# Substitutions in a helical minibinder against a DUF3179 domain-containing protein

The target, a DUF3179 domain-containing protein from the Terrabacteria group: MVLSRETGHDREYGRNPYVGYDDINRPPFLYTGPVIPNALPPTARVVTVDRGGEAVAYPYASLEQSRVVNDRVGGAPLVVLWTPGTASALDEYTVAGGRDVGSAGVFSTRVDGRALTFRFDGVRIVDDQTGSEWNGLGRAVGGGLAGRQLEPVVAIEHFWFSWAAFRPQTRVHQP

The starting minibinder, 78 residues long: NREEEYERKMEIILDMLRQLLRELIKVLARIRRNGGNSEESRRDRRRARFIIEMMIDLVMLLAMIITEYIEDMRRRRQ

Computed backbone of the complex, before any changes:
């Protein structure tokens, strides 16, 4: 029995924990730290929020699909707004970046003492309370709240394995 | 104890960084030896980029843990 997969990575196959990785994107080490929760692939990209004794990870793959996430972390409401990459369909042409696969902005949802909720209607980001249109930087660009700016929330981009090794209690947000 | 937990976390991160650096050195040496625009050389450059991105991620995590350690130690001294 090859228990060198001392992490939970082996539970599904009992072999290579990096199944599906090409040589370019495979970590060069056998991970020897604490067990990493098997909620996401080790090199999955996430945006994390850690406040008020609560940590949450929002996977890029989920954000790409949902575009908007309303959540509550550390007892306070927030919204995650996903901005698709400028050249996501033409990755080989985002030369300087190659890394512009999109980005997440995280914001407090309170405006004038009220917590808003947000949705993606297939074209734009809209708040449910006023119907105002928002951009991915948390600025209202149309409607009754035009010109308003949501307060940013500290959020950090990580590989799952690095974050989860040191915050194993992190909740992975599920749509 | 809390101090030991922080130290253990930092050592794990440092060990991963060390292994990433060793791999990066091998990849850079290969690039230097092979030169040119071969497919192997382009793959090695992409590999080096991935390693560097992972190292940056771990350095940021290390900085966060060190900051928490310092802040936690200050609060306990008051």
């Amino acid at each position: 029995m090859v228990l060198s997969r001392e992490t939970g990575h082996d539970r599904e196959y009992g072999r290579n924990p990096y199944v599906g990785y090409d040589d370019i994107n495979r970590p060069p080490f056998l991970y020897t730290g604490p067990v990493i929760p098997n909620a996401l692939p080790p090199t999955a990209r996430v945006v994390t929020v850690d406040r008020g004794g609560e940590a949450v990870a929002y996977p890029y793959a989920s954000l790409e699909q949902s575009r908007v996430v309303n959540d509550r972390v550390g007892g306070a409401p927030l919204v995650v707004l996903w901005t698709p990459g400028t050249a996501s369909a033409l990755d080989e042409y985002t030369v300087a970046g190659g890394r512009d696969v999109g980005s997440a902005g995280v914001f407090s949802t309170r405006v004038d003492g009220r917590a808003l909720t947000f949705r993606f209607d297939g074209v734009r980001i809209v708040d449910d309370q006023t119907g105002s249109e928002w951009n991915g930087l948390g600025r209202a660009v149309g409607g009754g709240l035009a010109g308003r700016q949501l307060e940013p929330v500290v959020a950090i981009e990580h590989f799952w394995f690095s974050w989860a090794a040191f915050r194993p209690q992190t909740r992975v947000h599920q749509p | 104890n809390r101090e030991e937990e922080y130290e253990r976390k930092m050592e794990i991160i440092l060990d991963m960084l060390r292994q990433l650096l060793r791999e990066l050195i091998k990849v850079l040496a290969r690039i230097r030896r092979n030169g040119g625009n071969s497919e192997e050389s382009r793959r090695d450059r992409r590999r080096a980029r991935f390693i560097i991105e992972m190292m940056i991620d771990l350095v940021m995590l290390l900085a966060m843990i060190i900051t928490e350690y310092i802040e936690d130690m200050r609060r306990r001294r008051q």

The site combined target loops around Pro28 and Tyr31, a strand carrying His158 and Phe159, and a helical stretch from Phe161 to Phe166. The binder's first helix lay along the loops, while its second ran across them and on to the strand and helical stretch.

Every structure and binding effect described here was predicted by computation, not measured. Each round started from the best design so far, called the template.

## 1. Met16Leu and Gln19Asn

In this model, Met16Leu with Gln19Asn appeared to improve binding. Both sat on the first helix. Leu16 kept methionine's contact with target Tyr31 and traded Phe161 for Thr32. Gln19 had rested on target Phe29, whereas the shorter Asn19 hydrogen-bonded to the backbone of Leu30. The binder also shifted, so neither substitution could be credited alone. Both entered the template.

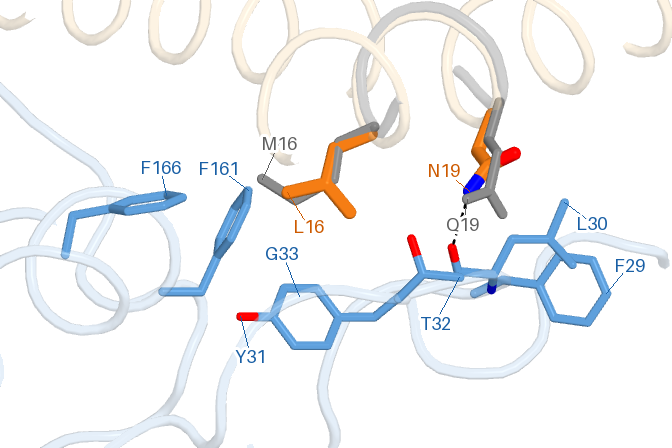
Met16Leu and Gln19Asn near target Phe29, Leu30, Tyr31 and Thr32, with old side chains gray, new ones orange and target residues blue. Only one of the repeated predictions is pictured each time, with dashes for its possible hydrogen bonds; only those that persist from model to model count as bonds in the text.

## 2. Leu58Thr

With the template as the baseline, Leu58Thr sharply lowered predicted affinity. Leu58, on the second helix, had only grazed target Phe161 and Ser162, and threonine made no lasting contact. The binder moved, losing packing against target Pro28, Thr32 and, through Ile12, Phe166. A small, polar, beta-branched residue probably supported the helix and its neighbors less well. Leucine stayed.

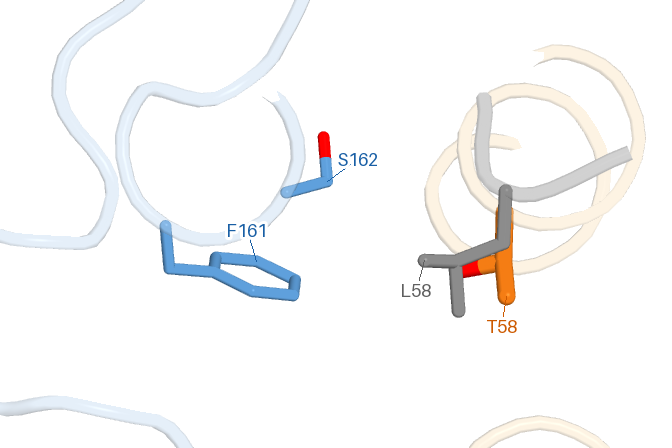
Leu58Thr beside target Phe161 and Ser162.

## 3. Arg49Ser

All told, the Arg49Ser variant was predicted to bind about as well as the template. This second-helix arginine had just brushed target Gly98, and serine had no persistent partner, suggesting a peripheral position. The substitution was not kept.

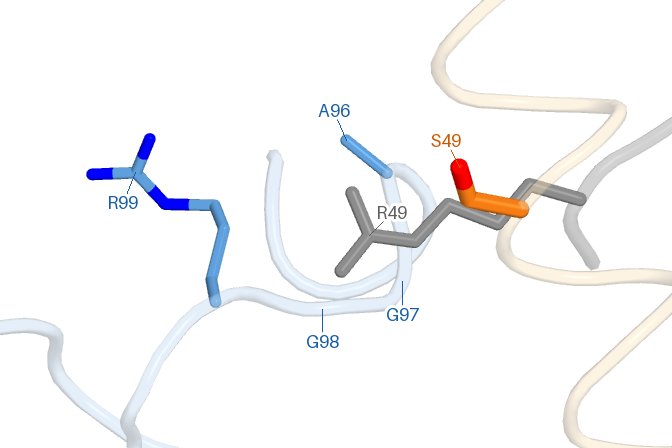
Arg49Ser near target Gly98 and Arg99.

## 4. Ile12Val and Met54Ile

The model made the binder much weaker with Ile12Val and Met54Ile. On the first helix, Ile12 had packed against target Pro34 and Phe166, but the shorter valine only skimmed Gly33 and Pro34. On the second, Ile54 retained methionine's partners, target Pro28, Phe159 and Phe161. Either lost reach at 12 or a stiffer, branched shape at 54 could have been responsible. Both were dropped.

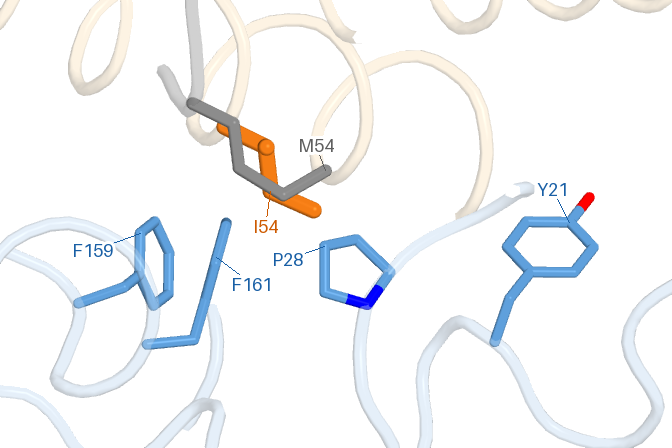
Met54Ile among target Pro28, Phe159 and Phe161.

## 5. Asp15Leu and Lys26Met

Relative to the template, Asp15Leu with Lys26Met reduced predicted affinity. Asp15 had hydrogen-bonded to target Thr32, which leucine could not do and hardly reached. Position 26, also on the first helix, made no stable target contact with either residue. The lost hydrogen bond was a plausible cause, though it was not isolated and the binder shifted too. Neither was kept.

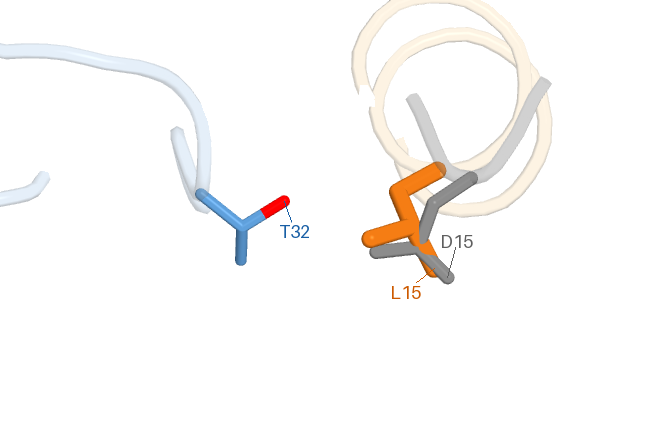
Asp15Leu beside target Thr32.

## 6. Asp57Ser

Overall, the Asp57Ser variant was computed to bind more weakly. From the second helix, Asp57 had hydrogen-bonded to target His158, Ser162 and the backbone of Phe159, while packing against His158 and Phe159. Serine preserved the bonds to His158 and Ser162 but lost the backbone bond and the packing. The longer, branched carboxylate apparently served this polar cluster better than a hydroxyl, and it remained.

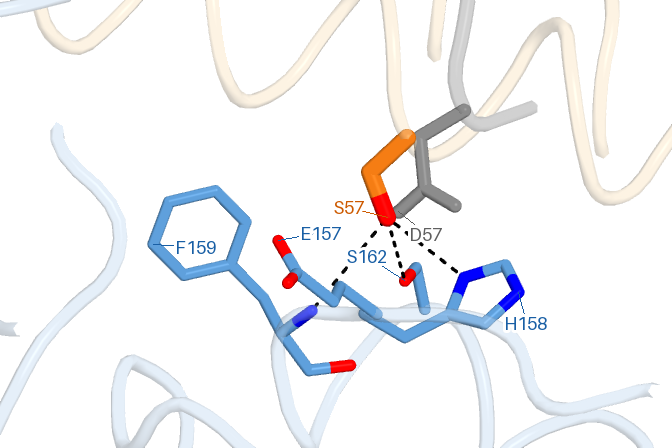
Asp57Ser facing target His158, Phe159 and Ser162.

## 7. Phe50Tyr

In this model, Phe50Tyr appeared to strengthen binding. The second-helix phenylalanine had lain against target Tyr21, Thr43 and Phe159; tyrosine kept Phe159 and otherwise leaned on Pro28, a good partner for an aromatic ring. Elsewhere, binder Leu16 gained target Phe29 and Phe161, and binder Lys9 exchanged packing on Phe166 for a hydrogen bond to its backbone. The hydroxyl had no evident partner, so any benefit may have been indirect. Tyr50 joined the template.

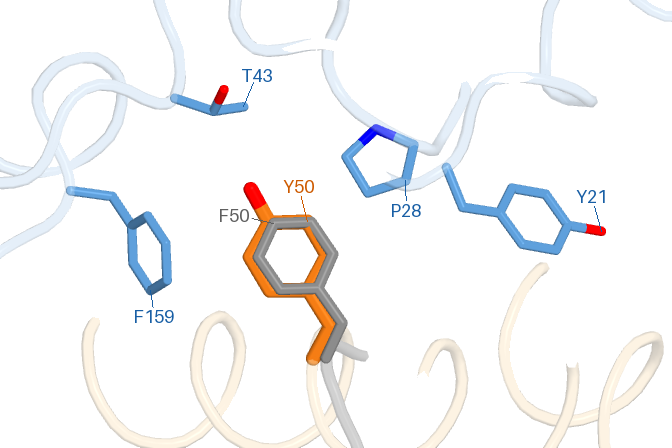
Phe50Tyr among target Tyr21, Pro28, Thr43 and Phe159.

## 8. Met64Phe

Against the template, Met64Phe greatly reduced predicted affinity. Late in the second helix, methionine had packed on target Trp163 and Phe166. Phenylalanine kept Phe166 but exchanged Trp163 for Ile156, and binder Leu16 lost target Phe161. A rigid ring probably fitted between these aromatics less well than a flexible chain. Methionine was retained.

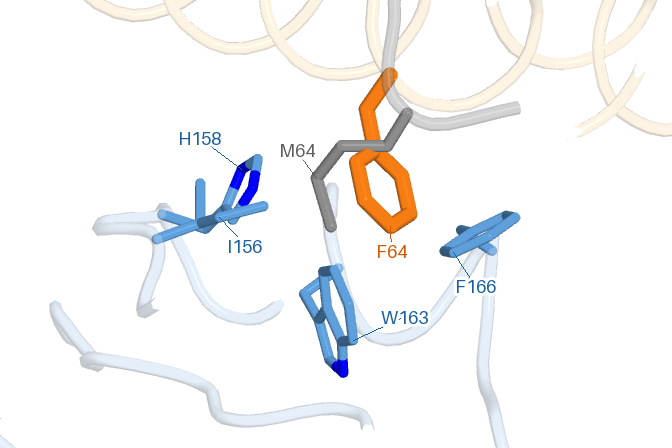
Met64Phe near target Ile156, Trp163 and Phe166.

## 9. Asp44Gln and Met54Arg

Taken together, Asp44Gln and Met54Arg gave far weaker predicted binding. The variant could not be placed reliably on the target, so its contacts were unknown. Both positions lay on the second helix: Asp44 had made no regular target contact, whereas Met54 had nestled among target Pro28, Thr43, Phe159 and Phe161. A charge in that largely nonpolar patch was the likelier problem. Both were discarded.

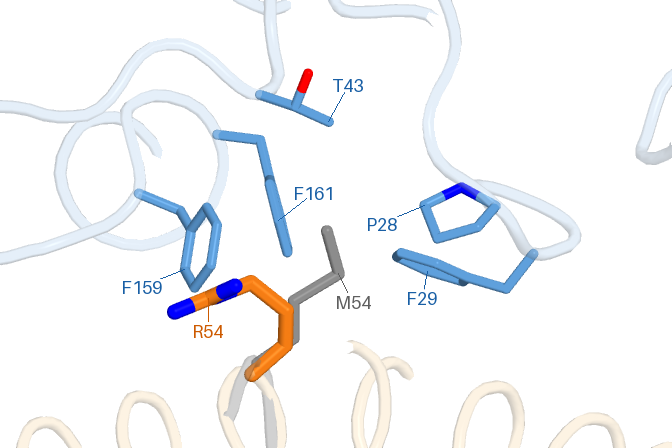
Met54Arg, laid onto the earlier design's pose, near target Pro28, Phe159 and Phe161.

## 10. Ile65Val

The model left the binder much weaker with Ile65Val. Ile65, near the end of the second helix, had packed on target Phe166, and valine did not hold that contact. The binder shifted, bringing its Lys9, Ile12 and Ile13 onto Phe166 but costing Lys9 its backbone hydrogen bond, Leu16 its contact with target Phe161, and Asn19 its contact with Phe29. Isoleucine stayed.

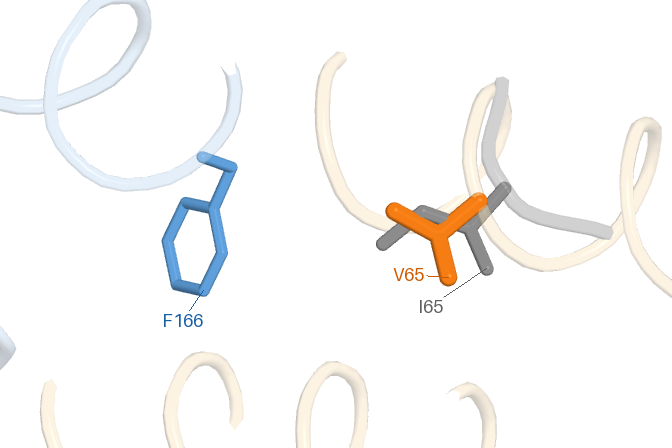
Ile65Val beside target Phe166.

## 11. Ile65Ala

With the template as the baseline, Ile65Ala raised predicted affinity. Although smaller than valine, alanine still packed on target Phe166 as the binder resettled. Binder Lys9 also gained packing there, while Asn19 lost its bond to the target's Leu30 backbone. Size alone could not explain the series. Perhaps unbranched, helix-favoring alanine allowed a close approach, while isoleucine reached across the gap and valine did neither. Ala65 was carried forward.

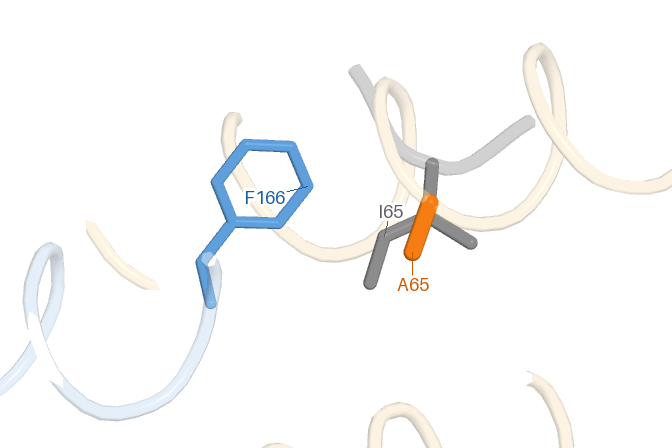
Ile65Ala beside target Phe166.

## 12. Met54Arg

All told, the Met54Arg variant was predicted to bind far more weakly. Methionine had packed on target Pro28, Phe159 and Phe161, and with arginine there was again no trustworthy placement. Arginine alone was therefore enough to cause the predicted loss, presumably because its charge would be buried without a partner. Met54 remained.

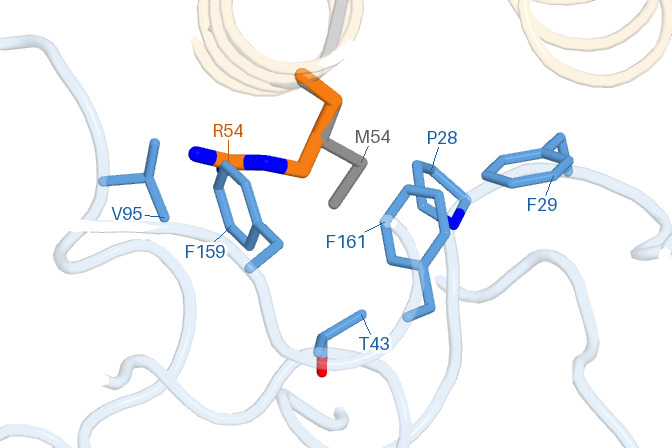
Met54Arg, laid onto the earlier design's pose, with target Pro28, Phe29, Phe159 and Phe161.

## 13. Tyr50Phe

In this model, Tyr50Phe appeared to leave binding about the same. The ring left target Pro28 and returned to Tyr21 and Thr43, still touching Phe159. The advantage seen in round 7 thus did not reappear with Ala65 present, and the contacts did not explain why. Either aromatic seemed acceptable, and tyrosine stayed.

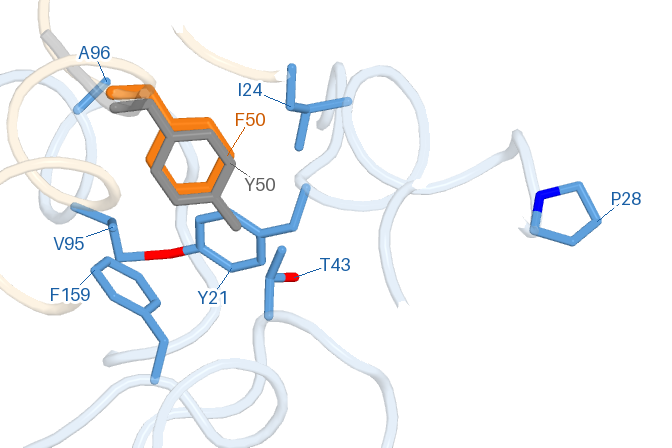
Tyr50Phe among target Tyr21, Pro28, Thr43 and Phe159.

## 14. Glu53Val

Relative to the template, Glu53Val kept predicted affinity near baseline. The second-helix glutamate had formed a salt bridge with target Arg45 and packed on Phe159. Valine gave up the bridge, kept Phe159 and added Ala96 and Gly97. The new packing may have compensated, or the bridge may have been worth little. Glu53 was retained.

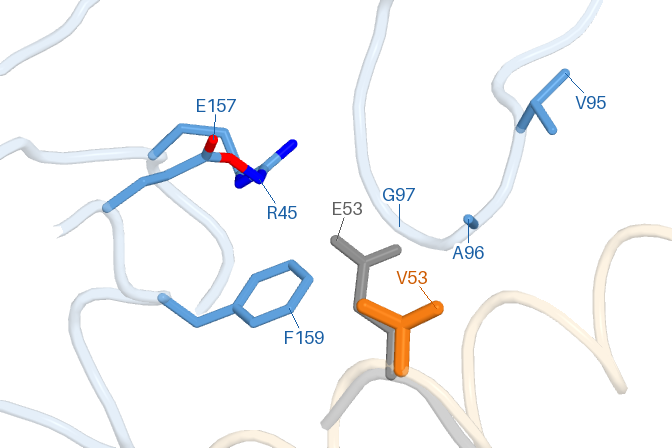
Glu53Val near target Arg45, Ala96, Gly97 and Phe159.

## 15. Glu53Arg and Ala65Leu

Overall, the variant with Glu53Arg and Ala65Leu was computed to bind more weakly. Arg53 formed a salt bridge with target Glu157, but put a positive charge beside Arg45 and left Phe159. Leu65 still packed on target Phe166, yet the binder shifted, with Lys9 losing Phe166 and Leu16 losing Phe161. Repulsion, added bulk or both could have been at fault. Neither was kept.

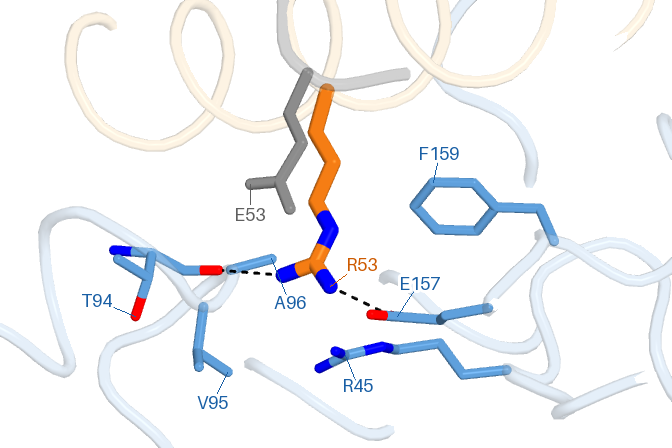
Glu53Arg near target Arg45, Glu157 and Phe159.

## What the target wants

The best design came from round 11 and carried Met16Leu, Gln19Asn, Phe50Tyr and Ile65Ala. It had a confidently modelled interface and was predicted to bind far better than the starting design.

Its sequence: NREEEYERKMEIILDLLRNLLRELIKVLARIRRNGGNSEESRRDRRRARYIIEMMIDLVMLLAMAITEYIEDMRRRRQ

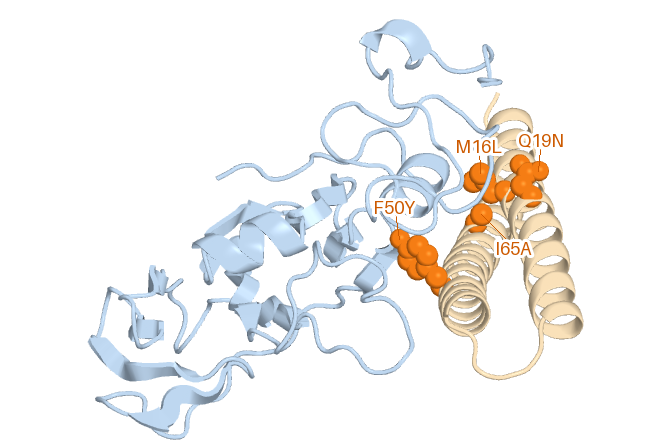
The final complex, with the target pale blue, the binder pale orange and side chains that differ from the start as orange spheres.

The predictions favored a nonpolar face on the binder's second helix: an aromatic at 50 and methionine at 54 over target Pro28 and Phe159, leucine at 58 beside Phe161, and flexible Met64 with small Ala65 against Phe166. Binder Leu61, never varied, also lay in this face. Within it, aspartate at 57 was preferred to serine for bonding to target His158, Ser162 and the Phe159 backbone.

On the first helix, the predictions favored Leu16 with Asn19 against the target's Phe29 to Thr32 loop. Ile12 and Asp15 seemed worth keeping, although each was changed only as part of a pair. Binder position 49 tolerated serine, and 53 tolerated valine.

The predictions argued most strongly against arginine at 54, threonine at 58, phenylalanine at 64 and valine at 65, and less conclusively against pairing arginine at 53 with leucine at 65. Even on this largely hydrophobic site, side-chain shape appeared to matter more than added bulk.